# Binder design against the Magnetovibrio YbjN domain-containing protein

Target, the YbjN domain-containing protein from Magnetovibrio: MRVWLTILVIAFALPAQSAEPQTGISPEELKAHLTAWGYNVFAHEDEEDRPQLLVSHPSDDAHTEEVGDRKGFAMLMLNCKPEEAMFMLRRCDGFEFRAYLTPGFPIKDKVYAEWNRDLGHSRAFVKEGHPRLAWRVNVRGGFVWENILDTVGVWRAEQAAFVDRLDAAVMD

Starting binder: MKLSFEERAELVDIMFEFAQKNGRSFRSVLALVNEFLKKNPEYESFEDPTVAIYAVLKEIAKQ

In silico complex, binder last:
């Protein structure tokens, strides 16, 4: 008596893995990656105890402890969950690139308006009497590190272009 | 004992270097460290957390 063993190839729809997506970015891990990519990075807490990275590339003239006029920038960490034990990492929803620029002259409003009409990512505005360039990056939905590397490169290009635009405004 | 952002960043740098040298992702190394500390909580009693993390990574490397 032969028992028919029907191998039913059931394409089980495996239950979608119910683990929440990895949301958020660790400031400590971000610093480690930036350092491995060749940036100078200084870990800092701002006046409101928010984690901030002060970043420059060695090929630039900027100091890592100062966000300078031209080439250094900040990455302010956004909406960080509370710190855990020593080896558990906090997670933040994203970060905001910031460049603080101190030209020795007033900048015409049209410079900001023209920049903000461009198809770039950053916004330019006046803060405390000075030009500020900013771009907020959300990583709540997840990310790959290569995308963060590319995004930092895009920011540096936008910062450099904005500085050039400020320099051209002097020549007017 | 509460560590500053800079102090935690240094401990993460140590684990990141270990991961790179051993061909592992940082997240897998972090998971191994956390699992080891659950089983060996005396390593959290070290006065110097840098000494602790090097000791933990040394034990993990034997496996």
């Amino acid at each position: 008596m032969r028992v028919w063993l029907t191998i039913l190839v059931i394409a089980f729809a495996l239950p979608a893995q119910s683990a929440e997506p990895q949301t958020g970015i660790s400031p400590e891990e971000l610093k480690a990656h930036l350092t491995a990519w060749g940036y100078n990075v200084f870990a800092h807490e701002d006046e409101e105890d928010r984690p901030q990275l002060l970043v420059s590339h060695p090929s630039d003239d900027a100091h890592t402890e100062e966000v300078g006029d031209r080439k250094g920038f900040a990455m302010l960490m956004l909406n960080c969950k509370p710190e855990e034990a020593m080896f558990m990492l906090r997670r933040c929803d994203g970060f905001e690139f910031r460049a603080y620029l101190t030209p020795g002259f007033p900048i015409k409003d049209k410079v900001y308006a023209e920049w903000n009409r461009d198809l770039g990512h950053s916004r330019a505005f006046v803060k405390e009497g000075h030009p500020r360039l900013a771009w907020r990056v959300n990583v709540r939905g997840g990310f790959v590190w290569e995308n963060i590397l590319d995004t930092v490169g895009v920011w540096r290009a936008e910062q450099a272009a904005f500085v050039d635009r400020l320099d051209a405004a002097v020549m007017d | 004992m509460k560590l500053s952002f800079e102090e935690r960043a240094e401990l993460v740098d140590i684990m990141f270097e270990f991961a790179q040298k051993n061909g592992r992702s940082f997240r897998s190394v972090l998971a191994l460290v956390n699992e080891f500390l659950k089983k060996n909580p005396e390593y959290e009693s070290f006065e110097d957390p840098t000494v602790a993390i090097y000791a933990v990574l040394k034990e993990i490397a034997k496996q």

All structures and binding outcomes here were predicted from modeled interfaces, not measured.

## 1. Position 6

Changing E to L at position 6, in the binder's first helix, was predicted to be tolerated. E6 had only grazed target A43, whereas L6 packed against it. The added nonpolar contact brought no clear gain, so the starting design was kept.

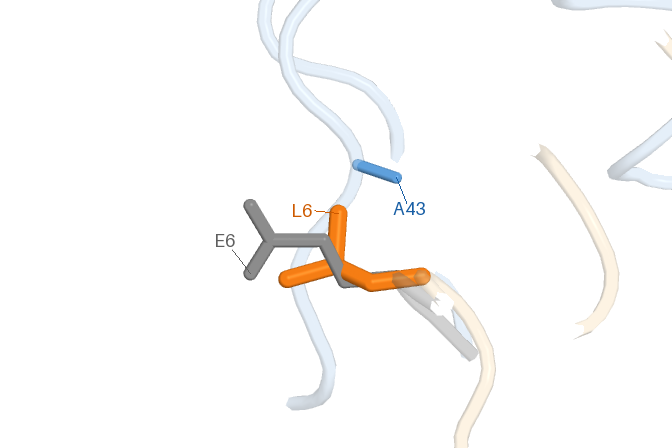
E to L at position 6 beside target A43, with the old side chain gray, the new one orange and the target blue. The close-ups each come from a single predicted structure, whose polar contacts are dashed; the text counts only contacts that most of the models share.

## 2. Positions 16, 27 and 33

This trial combined F to Y at position 16, R to H at position 27 and V to F at position 33, and the variant was predicted to bind more weakly. Binder F16 had rested on target A32, H33 and A36. In the binder's second helix, R27 had hydrogen-bonded to target Q22 and formed a salt bridge with target E29, while V33 had brushed target F87. The shorter, mostly neutral histidine may have given up that salt bridge, but the variant could not be placed reliably and no mutation could be blamed alone. All were dropped.

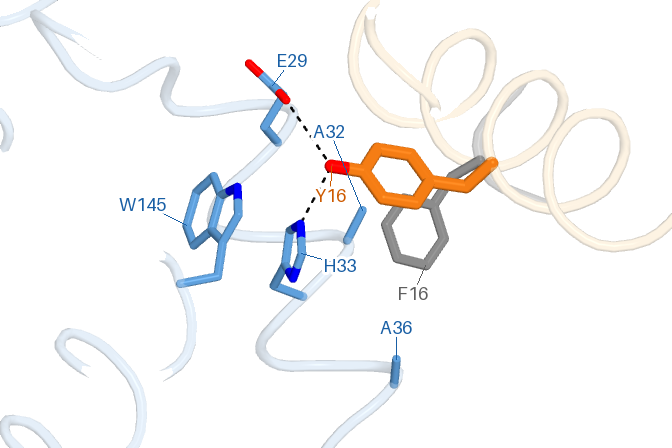
F to Y at position 16, with target E29, A32, H33, A36 and W145.

## 3. Positions 13 and 55

Together, D to Y at position 13 and A to L at position 55 were predicted to be advantageous. In the binder's first helix, D13 had formed a salt bridge with target K31. Y13 instead lay against A32 and T35 on the target's helix, and binder A9 lost contact with target K31. Position 55, in the third helix, made no consistent target contact before or after. An aromatic ring covering small side chains plausibly helped, although the mutations were not separated. Both were carried forward.

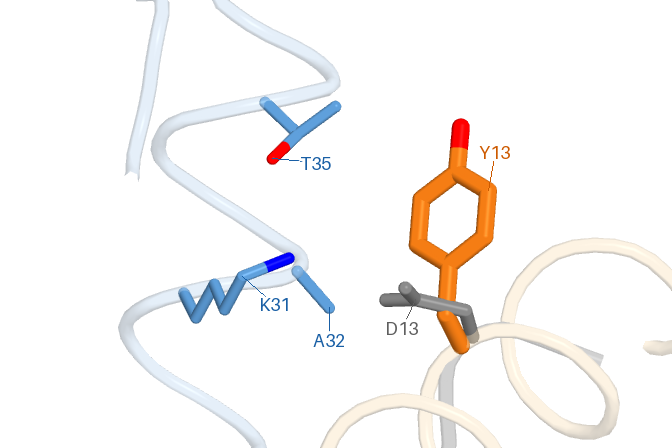
D to Y at position 13, with target K31, A32 and T35.

## 4. Position 5

The mutation of F to H at position 5 was predicted to be severely damaging. From the binder's first helix, F5 had nestled among target P27, E28, A43, H44, E45, P51 and L53, where a helix meets the strands. With H5, no reliable binding arrangement emerged. The site probably needed phenylalanine's nonpolar ring, which the smaller, more polar imidazole could not replace. F5 stayed.

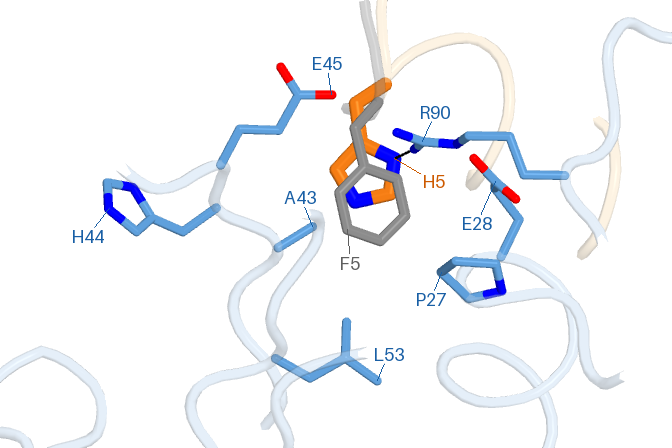
F to H at position 5, with target P27, E28, A43, H44, E45, L53 and R90.

## 5. Positions 6, 16 and 44

A variant with E to R at position 6, F to A at position 16 and E to L at position 44 was predicted to bind far more weakly. In the best design so far, binder E6 lay against target A43, binder F16 covered target A32, H33 and A36, and the binder's loop residue E44 skimmed target M86. Removing the F16 ring was a likely cost, but the variant's placement was uncertain and the other mutations may have contributed. None was kept.

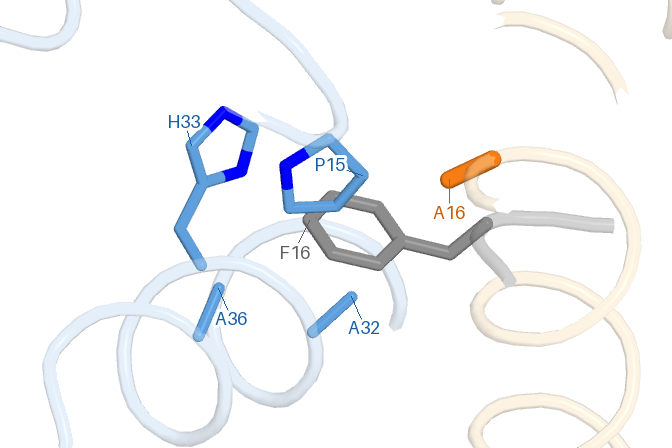
F to A at position 16, with target P15, A32, H33 and A36.

## 6. Positions 5, 8 and 16

Combining F to V at position 5, R to Y at position 8 and F to H at position 16 was predicted to be very harmful. The mutations removed both first-helix phenylalanines along with binder R8, which had formed a salt bridge with target E28 despite lying near the like charge of target R90. No dependable complex was modeled. Lost packing and lost charge pairing could each have mattered, and the set was discarded.

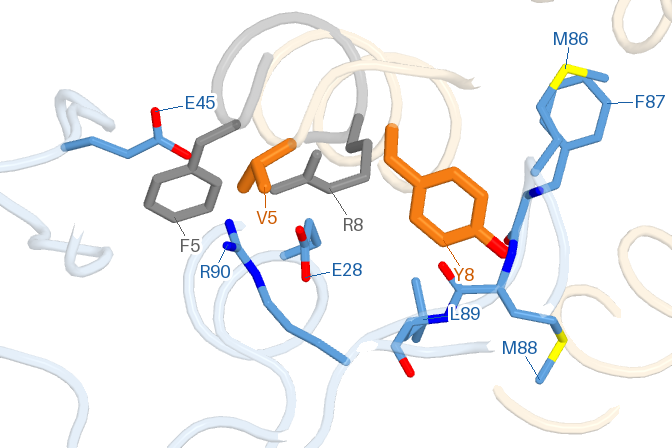
F to V at position 5 and R to Y at position 8, overlaid on the earlier pose, with target E28, E45 and M86 through R90.

## 7. Position 37

With L to P at position 37, the design was predicted to bind more weakly. L37, in the binder's second helix, had packed against target F87, while P37 made no lasting contact. Binder V12 and F26 also came away from target L89, and binder R8 lost its packing against target E28, although binder A9 regained target K31. Proline lacks a backbone amide hydrogen and may have distorted the helix as well as removing a hydrophobic contact. L37 was retained.

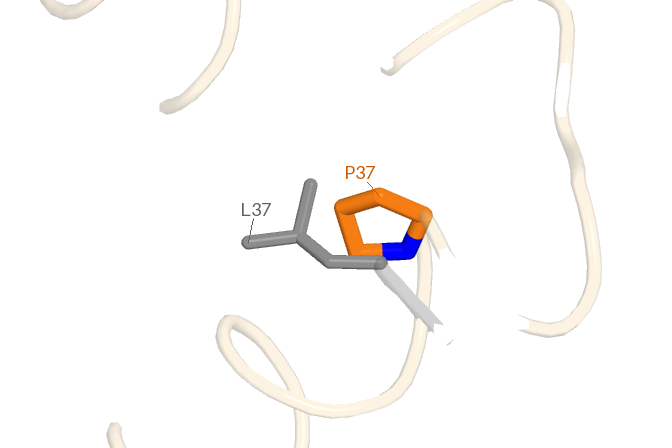
L to P at position 37, with the old binder overlaid on the new pose.

## 8. Position 30

The change of L to Y at position 30 was predicted to be highly damaging. Both side chains reached from the second helix to target L89, so the contacts did not explain the result. A bulkier, hydroxyl-bearing ring may simply have fitted less well against that leucine. The binder kept L30.

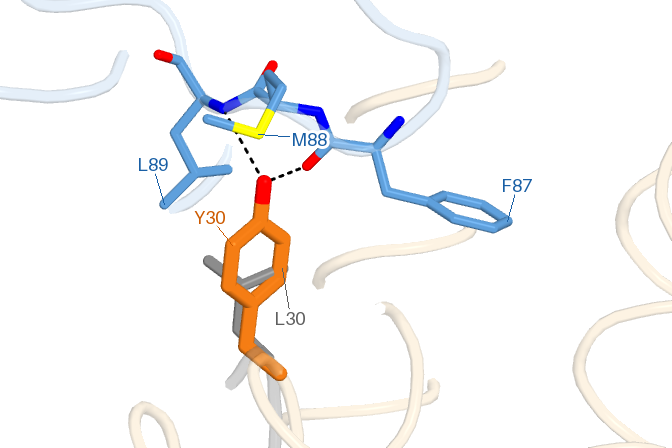
L to Y at position 30, with target F87, M88 and L89.

## 9. Position 49

Mutating P to I at position 49, in the third helix, was predicted to be helpful. P49 had made no consistent target contact, and I49 only brushed target M88, but the binder shifted. Binder M1 met target F87, binder L30 met target M86, and binder R27 gained a salt bridge with target E83. Binder V12 and F26 left target L89. The benefit probably came more from this reseating along the target's loop than from the isoleucine's own contact. I49 was carried forward.

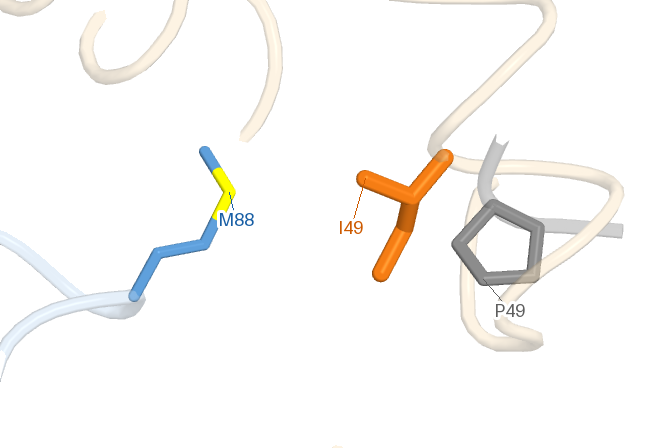
P to I at position 49 near target M88, with the old binder overlaid on the new pose.

## 10. Position 44

Changing E to Q at position 44 was predicted to weaken binding greatly. This binder loop residue had no stable target contact in the best design so far, yet the variant could not be positioned with confidence. The contacts offered no explanation, though the charge may have mattered within the binder itself. E44 stayed.

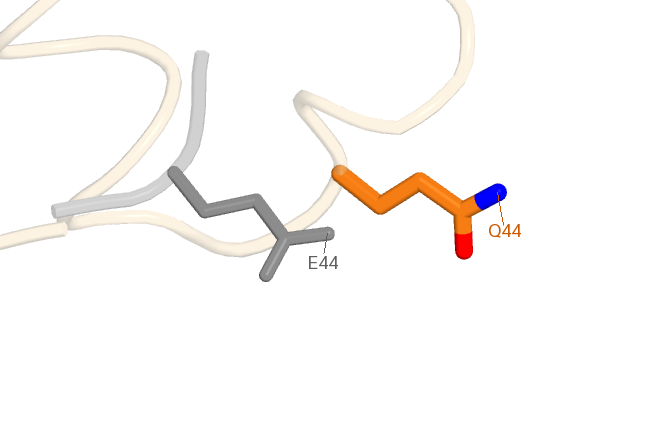
E to Q at position 44, with the variant overlaid on the earlier pose.

## 11. Position 26

The mutation of F to W at position 26 was predicted to be strongly harmful. F26, in the binder's second helix, had leaned on target E29, and the tryptophan variant yielded no trustworthy complex. The larger indole may have been too bulky beside the target's helix. It was not kept.

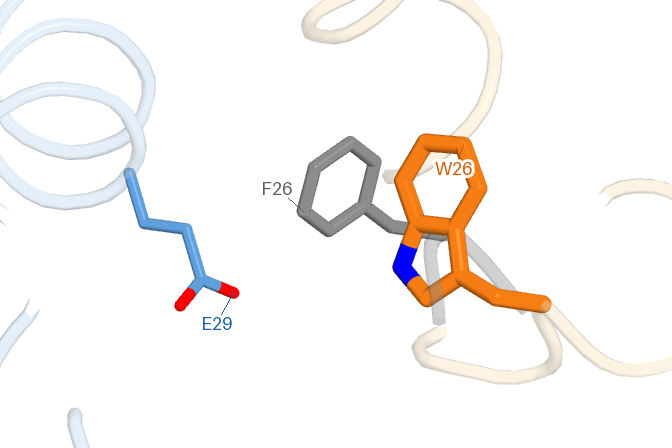
F to W at position 26 near target E29, with the variant overlaid on the earlier pose.

## 12. Position 26

With F to I at position 26, the design was predicted to bind more tightly. I26 made only glancing contact with target E29, and binder L30 and N34 lost their packing against target M86, so added contact did not account for the gain. Taken with the tryptophan result, this suggested that less bulk suited the position. I26 became part of the best design so far.

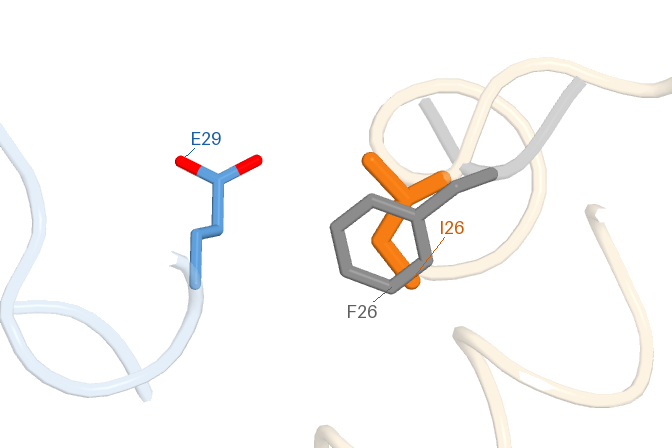
F to I at position 26, with target E29.

## 13. Positions 5, 27 and 31

This trial joined F to Y at position 5, R to S at position 27 and A to K at position 31, a set predicted to be very damaging. Binder Y5 hydrogen-bonded to the backbone of target P27 but no longer reached target L53. Binder S27 merely grazed target M86, giving up arginine's hydrogen bond to target Q22 and its salt bridges with target E29 and E83. Binder K31 and L30 gained packing against target M86, and binder R8 paired with target E45. The losses at positions 5 and 27 plausibly outweighed these gains, though neither was isolated. The set was dropped.

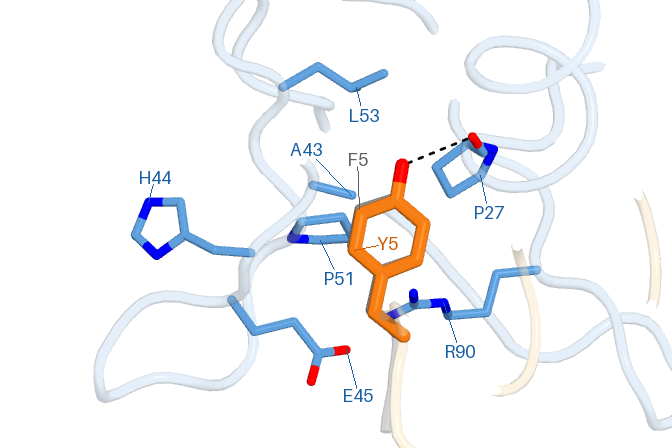
F to Y at position 5, with target P27, A43, H44, E45, P51, L53 and R90.

## 14. Positions 1, 6 and 53

Made together, M to R at position 1, E to K at position 6 and I to V at position 53 were predicted to be advantageous. Binder M1 had no persistent contact by this stage, whereas R1 lay against target F87, a pairing that suits arginine's flat, charged group. Old and new side chains alike only skimmed target A43 from position 6 and target M88 from position 53. Binder L30 and N34 regained target M86, and binder I49 reached target F87, while binder N34 left target F87 and binder F5 left target H44. Better packing along the target's loop may have helped, but no mutation could be credited alone. All were carried forward.

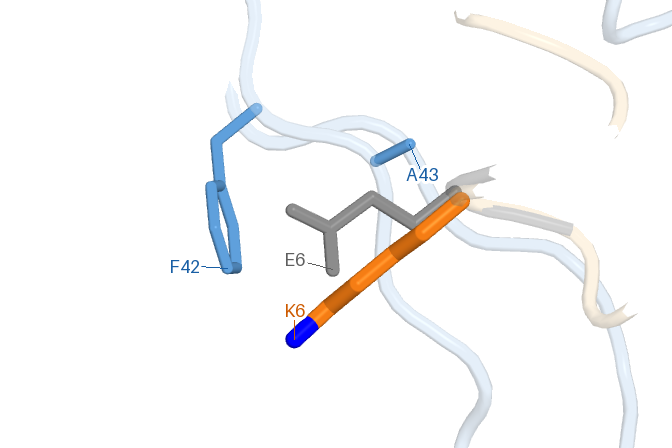
E to K at position 6, with target F42 and A43.

## 15. Position 13

The change of Y to F at position 13 was predicted to be harmless. F13 covered target A32 and T35 as Y13 had, although binder N34 lost its packing against target M86. The ring therefore seemed to supply the contact, with little need for the hydroxyl. Without a clear gain, Y13 was retained.

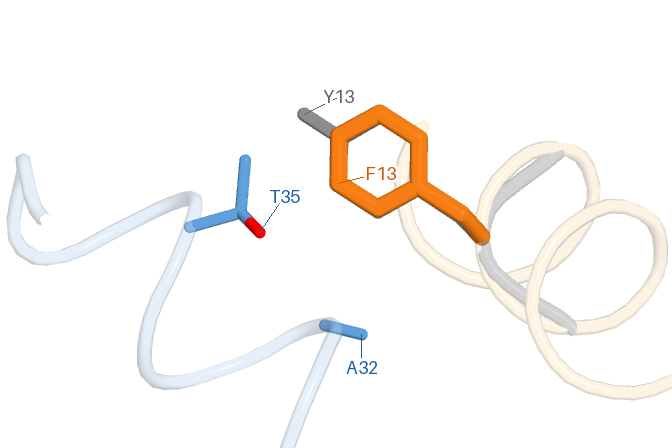
Y to F at position 13 near target A32 and T35, with the old binder overlaid on the new pose.

## 16. Position 16

A variant with F to I at position 16 was predicted to bind much more weakly. Binder F16 had spanned target A32, H33 and A36, whereas I16 met target E29 and A32. Binder R8 lost packing against target E28 and R90, and binder L30 left target L89. New contacts from binder R27 to target M86 and from binder N34 to the backbone of target F87 did not compensate. Hydrophobicity alone seemed insufficient without the ring's reach along the helix, and F16 stayed.

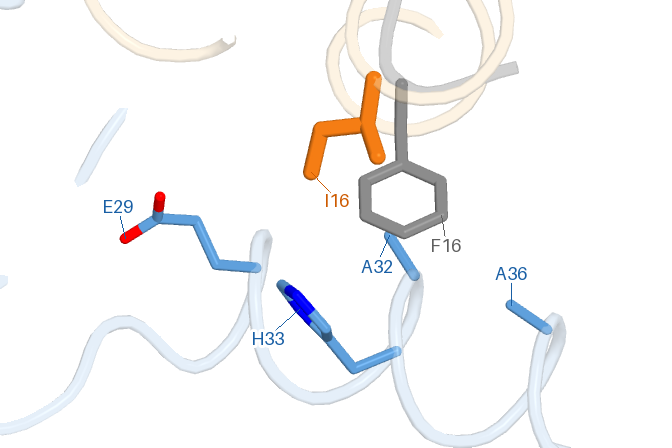
F to I at position 16, with target E29, A32, H33 and A36.

## 17. Position 26

Mutating I to V at position 26 was predicted to be tolerated, leaving binding about the same. Both side chains only brushed target E29, consistent with a position that needed little bulk. I26 was kept.

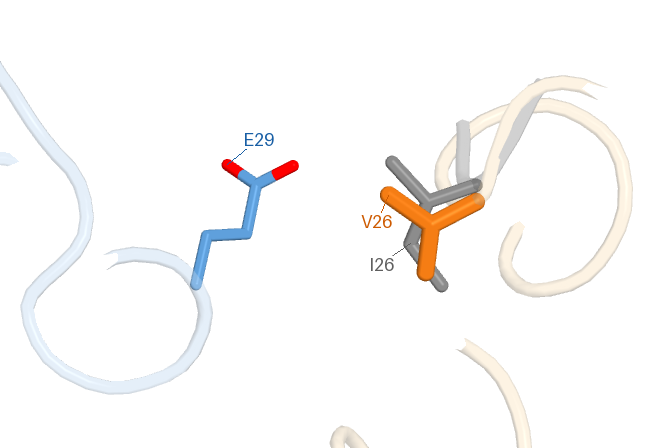
I to V at position 26 near target E29, with the old binder overlaid on the new pose.

## The final design and what the predictions favored

The overall best design came from trial 14: RKLSFKERAELVYIMFEFAQKNGRSIRSVLALVNEFLKKNPEYESFEDITVAVYLVLKEIAKQ

It was predicted to bind far more tightly than the starting design, with a confidently modeled interface. Its new residues were R1, K6, Y13, I26, I49, V53 and L55.

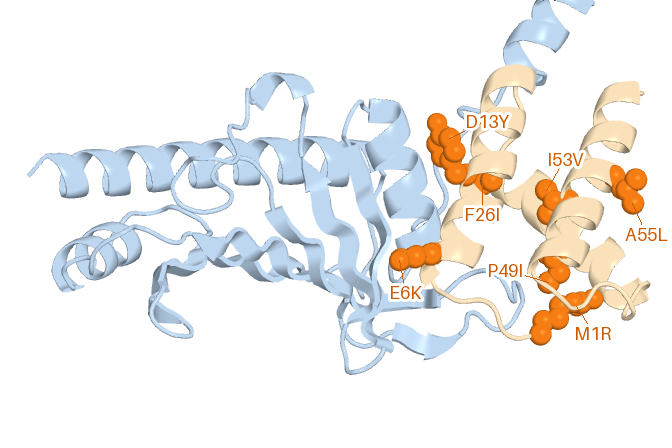
The final complex, with the target pale blue, the binder pale orange and side chains that differ from the start as orange spheres.

The predictions favored aromatic side chains along the binder's first helix: F5 between the target's helix and strands, F16 across target A32, H33 and A36, and either Y or F at position 13 over target A32 and T35. Arginines complemented nearby acidic residues, with binder R8 pairing with target E28 and binder R27 with target E29 and E83, although neither was mutated alone.

Along the target's loop from M86 to L89, the predictions favored aliphatic side chains at binder L30, L37 and I49, with binder R1 also resting on target F87. They preferred I or V to an aromatic ring at binder position 26, and glutamate to glutamine at position 44 for reasons the contacts left open.

The single mutations they argued against most strongly were H at binder position 5, I at 16, W at 26, Y at 30 and Q at 44, followed by P within the helix at 37.